# Reading a nanobody interface against maltose O-acetyltransferase

The target is a maltose O-acetyltransferase from the fungal group Agaricomycotina, and the sequence shown may be one domain of it.

Target sequence: MAPPPFPPGPGQSADQFNNMVAGRAYNGDAYLQALLHRTAALLAEANATISTPDRQKAFAKFIDFRKGDRKGSYIMSPFMCEYGFNISIGDDCFIGPNNTWLDVAPIHIGHRTMIAANTQIYTPSHPILPEERNGLRGPEWAKPITIGDDCWIGGGVIICPGVTIGNGVTVGAGSVVTKDVEDRVVVAGNPARVIKKLPPVGESIDGNYKPVGGDYPKPHLNGVKAEGENGEARSEPTSPLVRPVQL

The binder is a 125-residue nanobody, numbered sequentially along its chain rather than by an antibody scheme.

Starting design: QVQLQESGGGLVQAGGSLRLSCAASGREFSLYTVGWFRQAPGKEREFVAAITAFGGRTKYVDSVKGRFTISRDNSKNTVYLEMNSLKPEDTAVYYCGAVEAFGSAIMYEDLYDYWGQGTQVTVSS

The two are predicted to dock like this:
């Protein structure tokens, strides 16, 4: 359990924070509001930063970008989150504009994952019964969300509380992911369902469109052994430059 | 404004221990993450360890994990770096810095707003 970025001030209590991070039912209080306000100020600064390298540094003030063997990760503005301290993003990731990540519980993103514009990651829940929800006075709780390595999350996707998305997953644009997704599948729809399973590394699949010509580098294995290959390291291809999406 | 003063450096034999202190004065120190950085001759300043404000989250560079411990005492406005099992490669000027951040940026020197003057640590063979 990660400690908060600052303790409660005079007259404030960590009790609701402790409930929140334990996945228990909690209510908003002055301490949680202070945490939200601190992150809101940092978000405003990051979202106003035009230079891509400087914007990445601004997001790093409150988001954990895990170091890897690649060039780091990028968030396009605007971006919205609640706390920031619950977000952990691997290396070589790209997050498109207009993403909203409600990080009441942890949101973990693996390495080399691409998340397109307008994707919403929701960890919090409220009671379904209206008398329990009780407007602003009722409780909230949250379940963590994990997205693995080498995923492509389409634009306008919604990911619901407590979902684990495995490695090498493609989520079709506009999908609503309500349940865990196994490795190496394509899911789509609302609710999302598996529409395609990927073959072992090195085999072809129908619908894997490739444009003719251009700079199409060799596939990268990223620690996944191709079937029939044992132990020999491959030469790394020339690393492609990371290019900001011009949307 | 925050003013920072390092102390506790000195000469020690390999395998020995030192405790560095970073004492602060001025504005409310408890709101700042404090980081230790070191600079060996002819090298750039490198991250060593950091501790976030109040919450006590810590980060370490891999080469010091298990040997160094960072802690803070907000009643004394002081952050400590306990350095055990010292090696000759730990020889450097150690600087403490302060920043209002809690994400991965606490490892990046160019984002720190305030710095101390440094204290020399020399580890002999």
């Amino acid at each position: 359990m990660a400690p908060p970025p600052f303790p409660p001030g005079p007259g404030q209590s960590a009790d609701q924070f402790n409930n929140m991070v334990a996945g228990r039912a909690y209510n908003g209080d002055a301490y949680l509001q202070a945490l939200l306000h601190r992150t809101a100020a940092l978000l405003a600064e990051a979202n106003a930063t035009i230079s891509t390298p400087d914007r990445q540094k601004a997001f790093a003030k409150f988001i954990d970008f895990r170091k890897g063997d690649r060039k780091g990760s990028y968030i396009m503005s605007p971006f919205m989150c609640e706390y920031g301290f619950n977000i952990s993003i691997g290396d070589d990731c790209f997050i498109g504009p207009n993403n909203t990540w409600l990080d009441v519980a942890p949101i973990h993103i693996g390495h080399r994952t691409m998340i397109a514009a307008n994707t919403q990651i929701y960890t919090p829940s409220h009671p379904i019964l209206p008398e329990e929800r009780n407007g602003l006075r009722g409780p909230e709780w949250a379940k963590p969300i994990t997205i693995g390595d080498d995923c492509w999350i389409g634009g306008g996707v919604i990911i619901c509380p407590g979902v684990t998305i495995g490695n090498g997953v493609t989520v079709g644009a506009g999908s609503v992911v309500t349940k865990d997704v196994e490795d190496r599948v394509v899911v789509a729809g609302n609710p999302a369902r598996v529409i395609k399973k990927l073959p072992p590394v090195g085999e072809s699949i129908d619908g894997n469109y490739k444009p003719v010509g251009g700079d199409y580098p060799k596939p990268h294995l990223n620690g996944v052994k191709a079937e029939g290959e044992n132990g020999e390291a491959r030469s790394e291809p020339t690393s492609p430059l990371v290019r900001p999406v011009q949307l | 404004q925050v003013q920072l003063q390092e102390s506790g450096g000195g000469l020690v034999q390999a395998g020995g221990s030192l405790r560095l202190s970073c004492a602060a004065s001025g504005r409310e120190f408890s709101l700042y993450t404090v980081g230790w950085f070191r600079q060996a001759p002819g090298k750039e300043r490198e991250f060593v360890a950091a501790i976030t404000a109040f919450g006590g989250r810590t980060k370490y560079v891999d080469s010091v994990k298990g040997r160094f411990t960072i802690s803070r005492d907000n009643s004394k406005n002081t952050v400590y770096l306990e350095m055990n099992s010292l090696k000759p490669e730990d020889t450097a000027v150690y600087y403490c810095g302060a920043v209002e951040a809690f994400g991965s940026a606490i490892m990046y020197e160019d984002l720190y707003d305030y710095w101390g003057q440094g204290t020399q640590v020399t580890v002999s063979s």

The site on the target combines helix residues (R38, T39, L42, K57 and A60 to F62) with loop residues (the proline-rich stretch P3 to P7, I63 to F65, K67 and Y83 to F85). All structures and outcomes here are computed, and none has been checked by experiment.

Each round mutates the working design, the best nanobody so far, and is judged against it.

## Round 1: F54V and F102L

What happens when two binder phenylalanines become smaller and aliphatic? F54, in CDR2, rests on target F6 and P7. F102, in CDR3, sits among target P5, L42, F62 and F85 and shares a backbone hydrogen bond with K61.

Result: Predicted affinity falls sharply, and no reliable binding pose emerges. Leucine may fill the hydrophobic pocket poorly, but either mutation could be responsible.

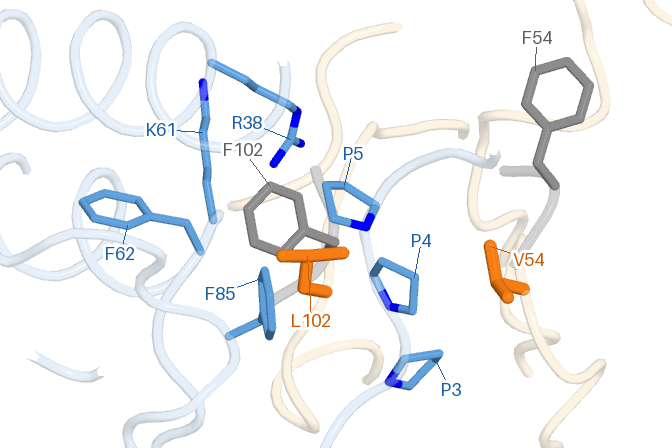
Binder mutations F54V and F102L with target P5, K61, F62 and F85; old side chains are gray, new ones orange and target residues blue. These views use one predicted model apiece and draw its polar contacts as dashes; some don't hold up in repeat predictions, and the text doesn't count them.

## Round 2: F54E and G55T

How does CDR2 respond to an acid and a threonine? Binder F54 lies against target F6 and P7, while G55 only grazes P3 and P4.

Result: This is a large predicted loss, with no dependable pose. A charge may sit badly on this nonpolar stretch, or threonine may restrict the loop.

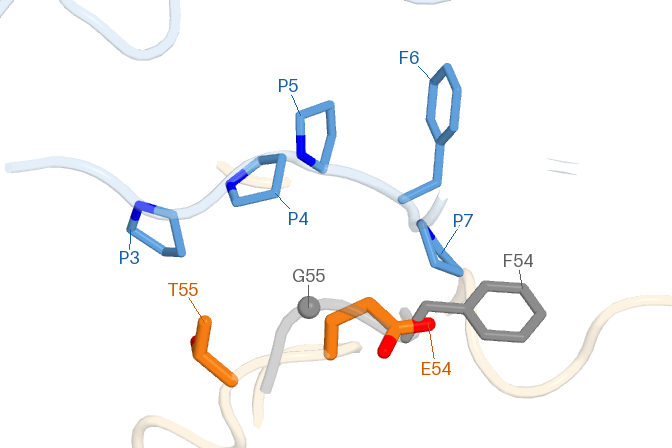
Binder F54E and G55T with target P3 to P7.

## Round 3: F54S and G55P

What about serine and proline at the same positions? They replace the binder ring lying on target F6 and P7 and the glycine brushing P3 and P4.

Result: Predicted affinity rises, and both mutations enter the working design. Binder S54 hydrogen-bonds to the backbone of target P4, pairs backbone to backbone with P5 and touches F6. P55 makes no lasting contact. Serine may let the chains approach while proline stiffens the loop, though their contributions cannot be separated.

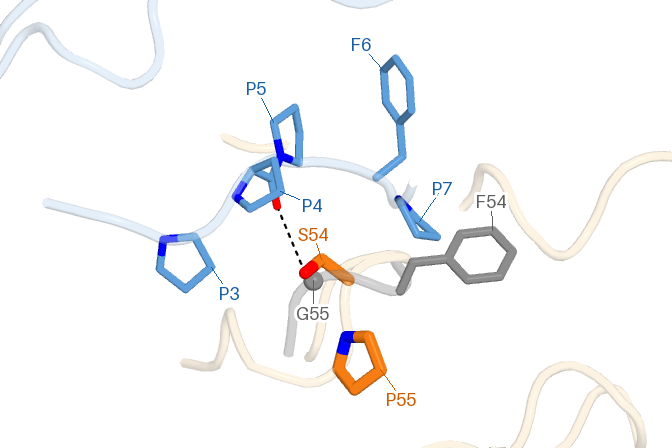
Binder F54S and G55P with target P3 to P7.

## Round 4: S54L and S104M

Can two binder serines give way to hydrophobic residues? S54 bonds to the backbone of target P4 and P5. S104, in CDR3, touches target D64 and F65, pairs its backbone with A60 and I63, and uses its hydroxyl to bond to the backbone of I63 and F65.

Result: The pair is predicted to be severely damaging, and the complex cannot be modelled with confidence. Both mutations remove a bonded hydroxyl and add bulk, so either could explain it.

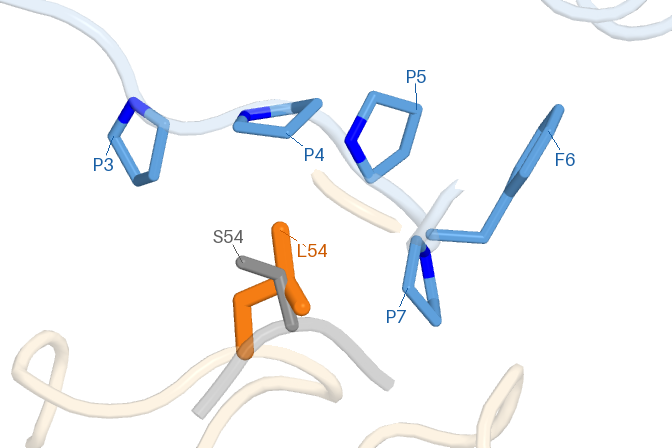
Binder S54L with target P3 to P7.

## Round 5: F102Y and A105V

What do small additions to CDR3 do? Binder F102 occupies the pocket of target P5, L42, F62 and F85. Binder A105 nestles against target A60 and K61, with a backbone bond to A60.

Result: Predicted affinity drops steeply, leaving no credible pose. The tyrosine hydroxyl may lack a partner, or valine may crowd the helix.

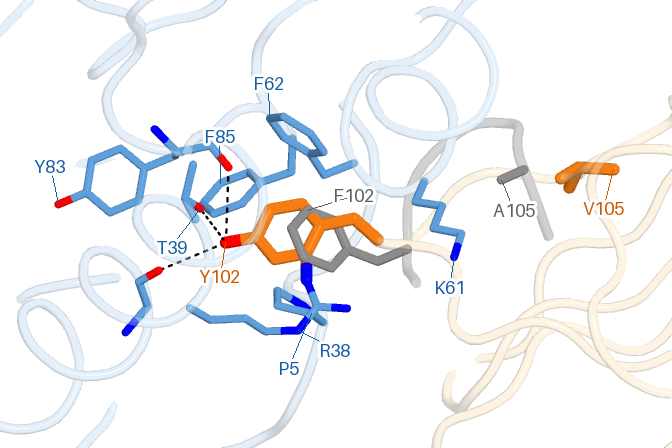
Binder F102Y and A105V with target P5, R38, K61, F62 and F85.

## Round 6: S104Q

Can another polar residue stand in for binder S104? The serine hydrogen-bonds to the target backbone at A60, I63 and F65.

Result: A large predicted loss follows, with no trustworthy pose. Glutamine can form hydrogen bonds, but is probably too long to do so where the chains lie this close.

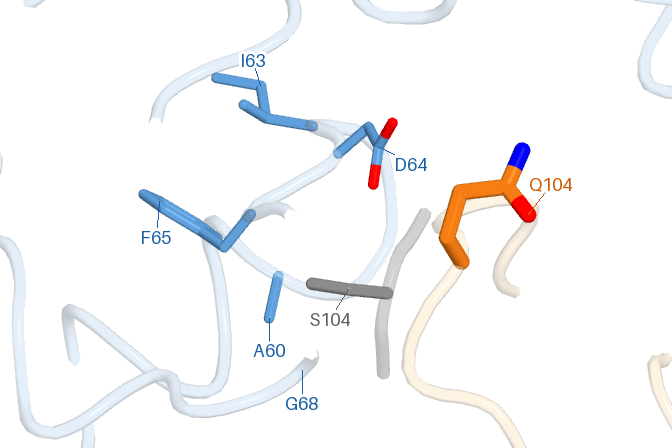
Binder S104Q with target A60 and I63 to F65.

## Round 7: F102M

How does a flexible side chain compare with a ring? Binder F102 contacts target P5, L42, F62 and F85 and bonds to the backbone of K61.

Result: Predicted affinity falls. M102 keeps those contacts and also reaches target F6, L35 and R38. Elsewhere, binder V99 meets target K61, binder L111 meets A60, and binder D113 forms a salt bridge with K61. However, binder S104 loses its hydrogen bonds to A60 and I63. The ring may hold CDR3 in a position that methionine does not maintain.

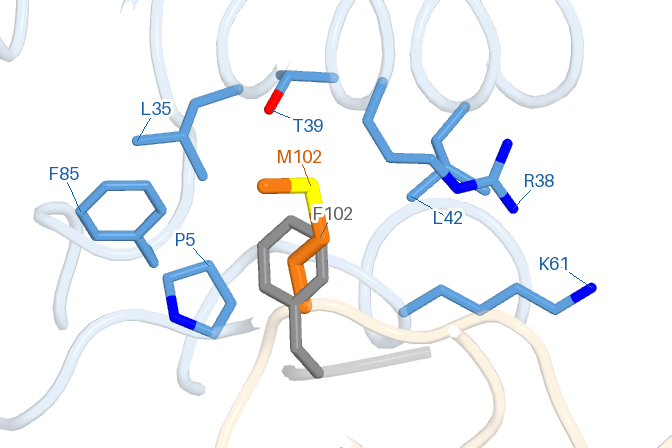
Binder F102M with target P5, L35, R38, L42 and F85.

## Round 8: R57K

Are arginine and lysine interchangeable in CDR2? Binder R57 lies against target P3 and hydrogen-bonds to its backbone.

Result: The swap is predicted to be highly damaging, and no convincing pose is found. Positive charge alone seems insufficient; the reach and flat, hydrogen-bonding tip of arginine probably matter.

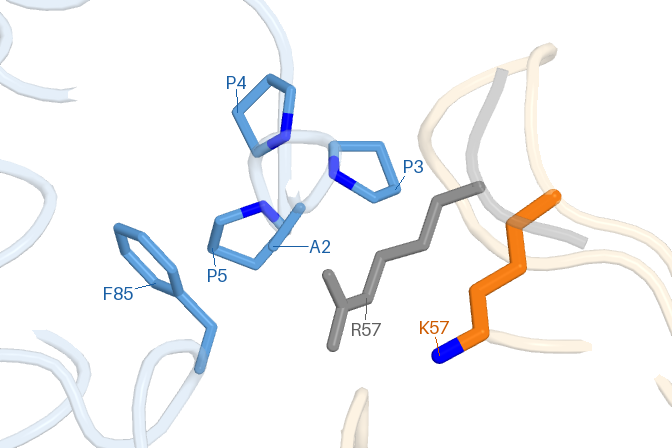
Binder R57K with target A2 to P5 and F85.

## Round 9: R57D

What does reversing the charge do? Aspartate replaces binder R57, which packs against and bonds to target P3.

Result: Predicted affinity falls a long way. D57 hardly reaches P3, binder A53 leaves target F6, and binder S104 loses its backbone pairing with A60 and I63. As with lysine, losing the arginine's hold on P3 may unsettle the wider interface.

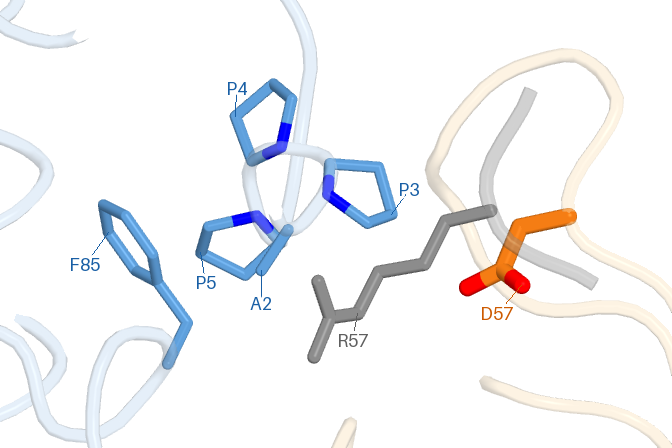
Binder R57D with target A2 to P5 and F85.

## Round 10: S104L

How does leucine fare at binder position 104? The serine touches target D64 and F65 and bonds to the backbone of A60, I63 and F65.

Result: The predicted loss is large, and the pose is uncertain. Leucine has no hydroxyl and, like glutamine, probably needs too much room.

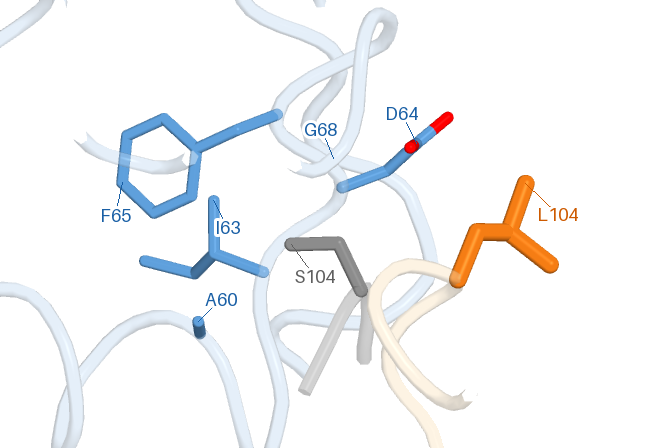
Binder S104L with target A60 and I63 to F65.

## Round 11: Y108S and D110E

What follows from shrinking one CDR3 residue and lengthening another? Binder Y108 has no stable target contact, while D110 forms a salt bridge with target K57.

Result: The pair is predicted to be tolerated, with little change, and is not carried forward. Neither new residue holds a steady contact. The salt bridge therefore seems dispensable, unless Y108S offsets its loss.

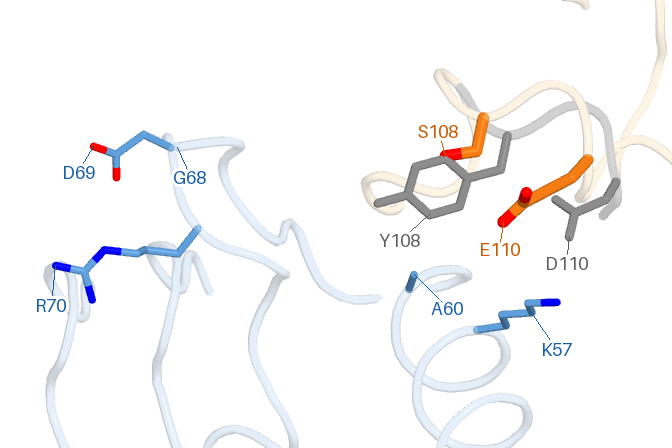
Binder Y108S and D110E with target K57, A60 and G68 to R70.

## Round 12: S104T

What does one added methyl group do? Threonine keeps a hydroxyl, the group binder S104 offers to the backbone of target I63 and F65.

Result: Predicted affinity plunges, and no reliable pose remains. Taken with glutamine and leucine, this suggests that even a little extra bulk does not fit.

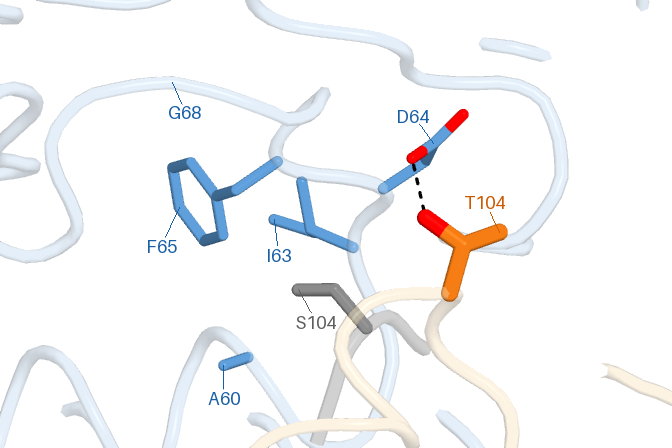
Binder S104T with target A60 and I63 to F65.

## Round 13: T52M

Can a longer, nonpolar residue replace binder T52? This CDR2 threonine hydrogen-bonds to the backbone of target P5.

Result: The mutation is predicted to be damaging. M52 finds no stable contact. The binder also loses its A53 contact with target F6, its R57 bond to P3 and its S104 backbone bond to A60. It gains E100 packing against target R38, an S104 bond to D64 and a D113 salt bridge with K61, which apparently do not compensate. The threonine hydroxyl probably helps align CDR2.

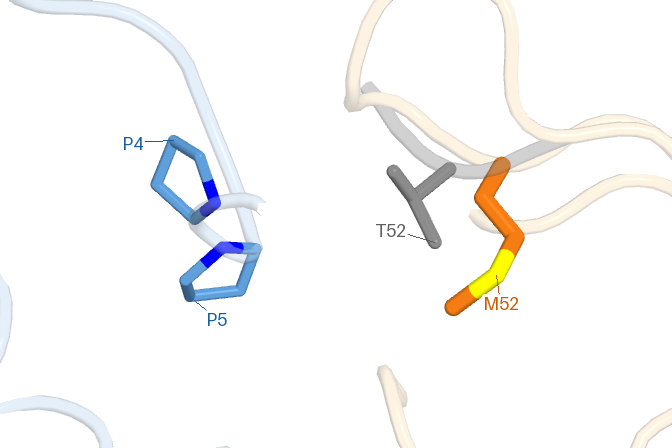
Binder T52M with target P4 and P5.

## Round 14: D110Y

How does an aromatic residue do at binder position 110? The aspartate there pairs with target K57.

Result: This brings a heavy predicted loss and no confident placement. Round 11 gave up the salt bridge at little cost, so the tyrosine's bulk or the missing negative charge is a likelier cause.

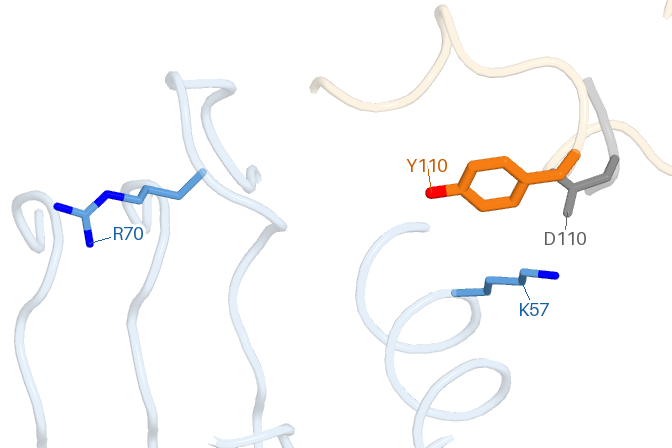
Binder D110Y with target K57 and R70.

## Round 15: A53G

What happens when a CDR2 side chain is removed? The methyl group of binder A53 touches target F6.

Result: A predicted gain brings G53 into the working design. It forms a backbone-to-backbone hydrogen bond with target P5, while binder S30 now meets target P7 and binder E100 packs against R38. Glycine probably lets the loop settle closer to the target.

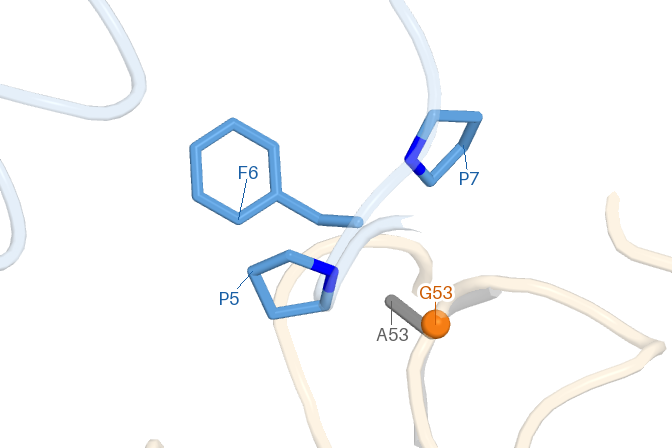
Binder A53G with target P5 to P7.

## Round 16: L111I

Does the position of a side-chain branch matter? Binder L111, in CDR3, rests against target K57.

Result: The mutation is predicted to be advantageous and is kept. I111 packs against target K61 instead. Its shape may suit that lysine's hydrocarbon stem, though the contacts alone do not explain the gain.

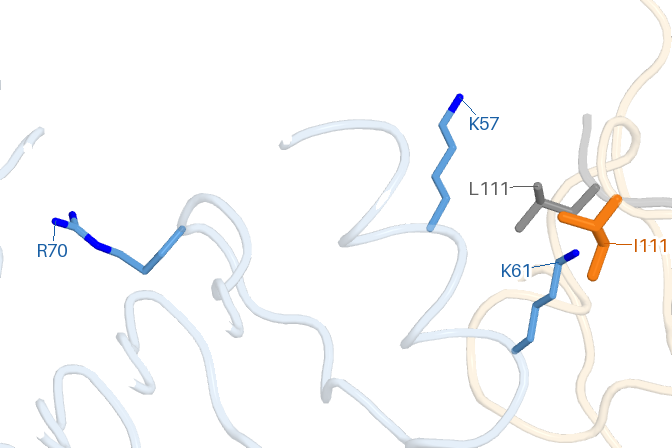
Binder L111I with target K57, K61 and R70.

## What this target wants from a binder

The best design overall carries A53G, F54S, G55P and L111I. Its modelled interface is confident, and its predicted affinity is far above that of the start.

Final design: QVQLQESGGGLVQAGGSLRLSCAASGREFSLYTVGWFRQAPGKEREFVAAITGSPGRTKYVDSVKGRFTISRDNSKNTVYLEMNSLKPEDTAVYYCGAVEAFGSAIMYEDIYDYWGQGTQVTVSS

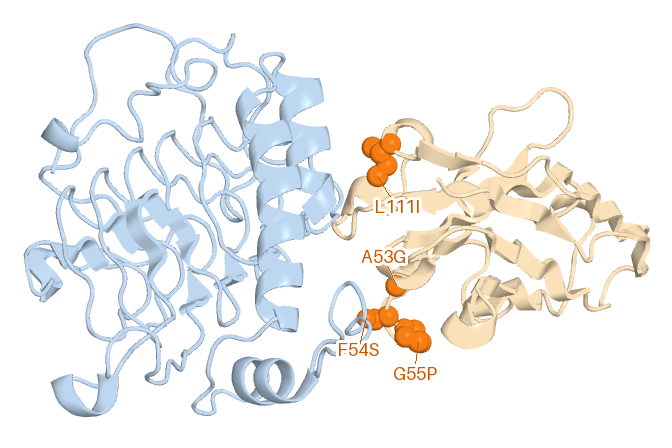
The final complex, with the target pale blue, the binder pale orange and side chains that differ from the start as orange spheres.

Along target P3 to P7, the predictions favor close hydrogen bonding to the backbone. Binder T52 and G53 bond to P5, and S54, introduced together with P55, bonds to P4. Binder position 57 favors arginine, which holds target P3 and, in the final model, forms a salt bridge with D64.

In CDR3, the predictions favor phenylalanine at 102 for the pocket of target P5, L42, F62 and F85, and serine at 104 against the I63 to F65 loop. Binder residues 102 to 105 pair their backbone with target A60, K61 and I63. Nearby, binder I111 suits target K61, and binder E100 and D110 form salt bridges with R38 and K57, though the latter appears optional.

The predictions argue against anything larger than serine at binder position 104, methionine at 52 or 102, lysine or aspartate at 57, and tyrosine at 110. Valine, glutamate or leucine at 54, leucine or tyrosine at 102, threonine at 55 and valine at 105 are suspect, but were tried only in paired mutations. Extra contacts elsewhere do not appear to make up for lost hydrogen bonds to the target backbone.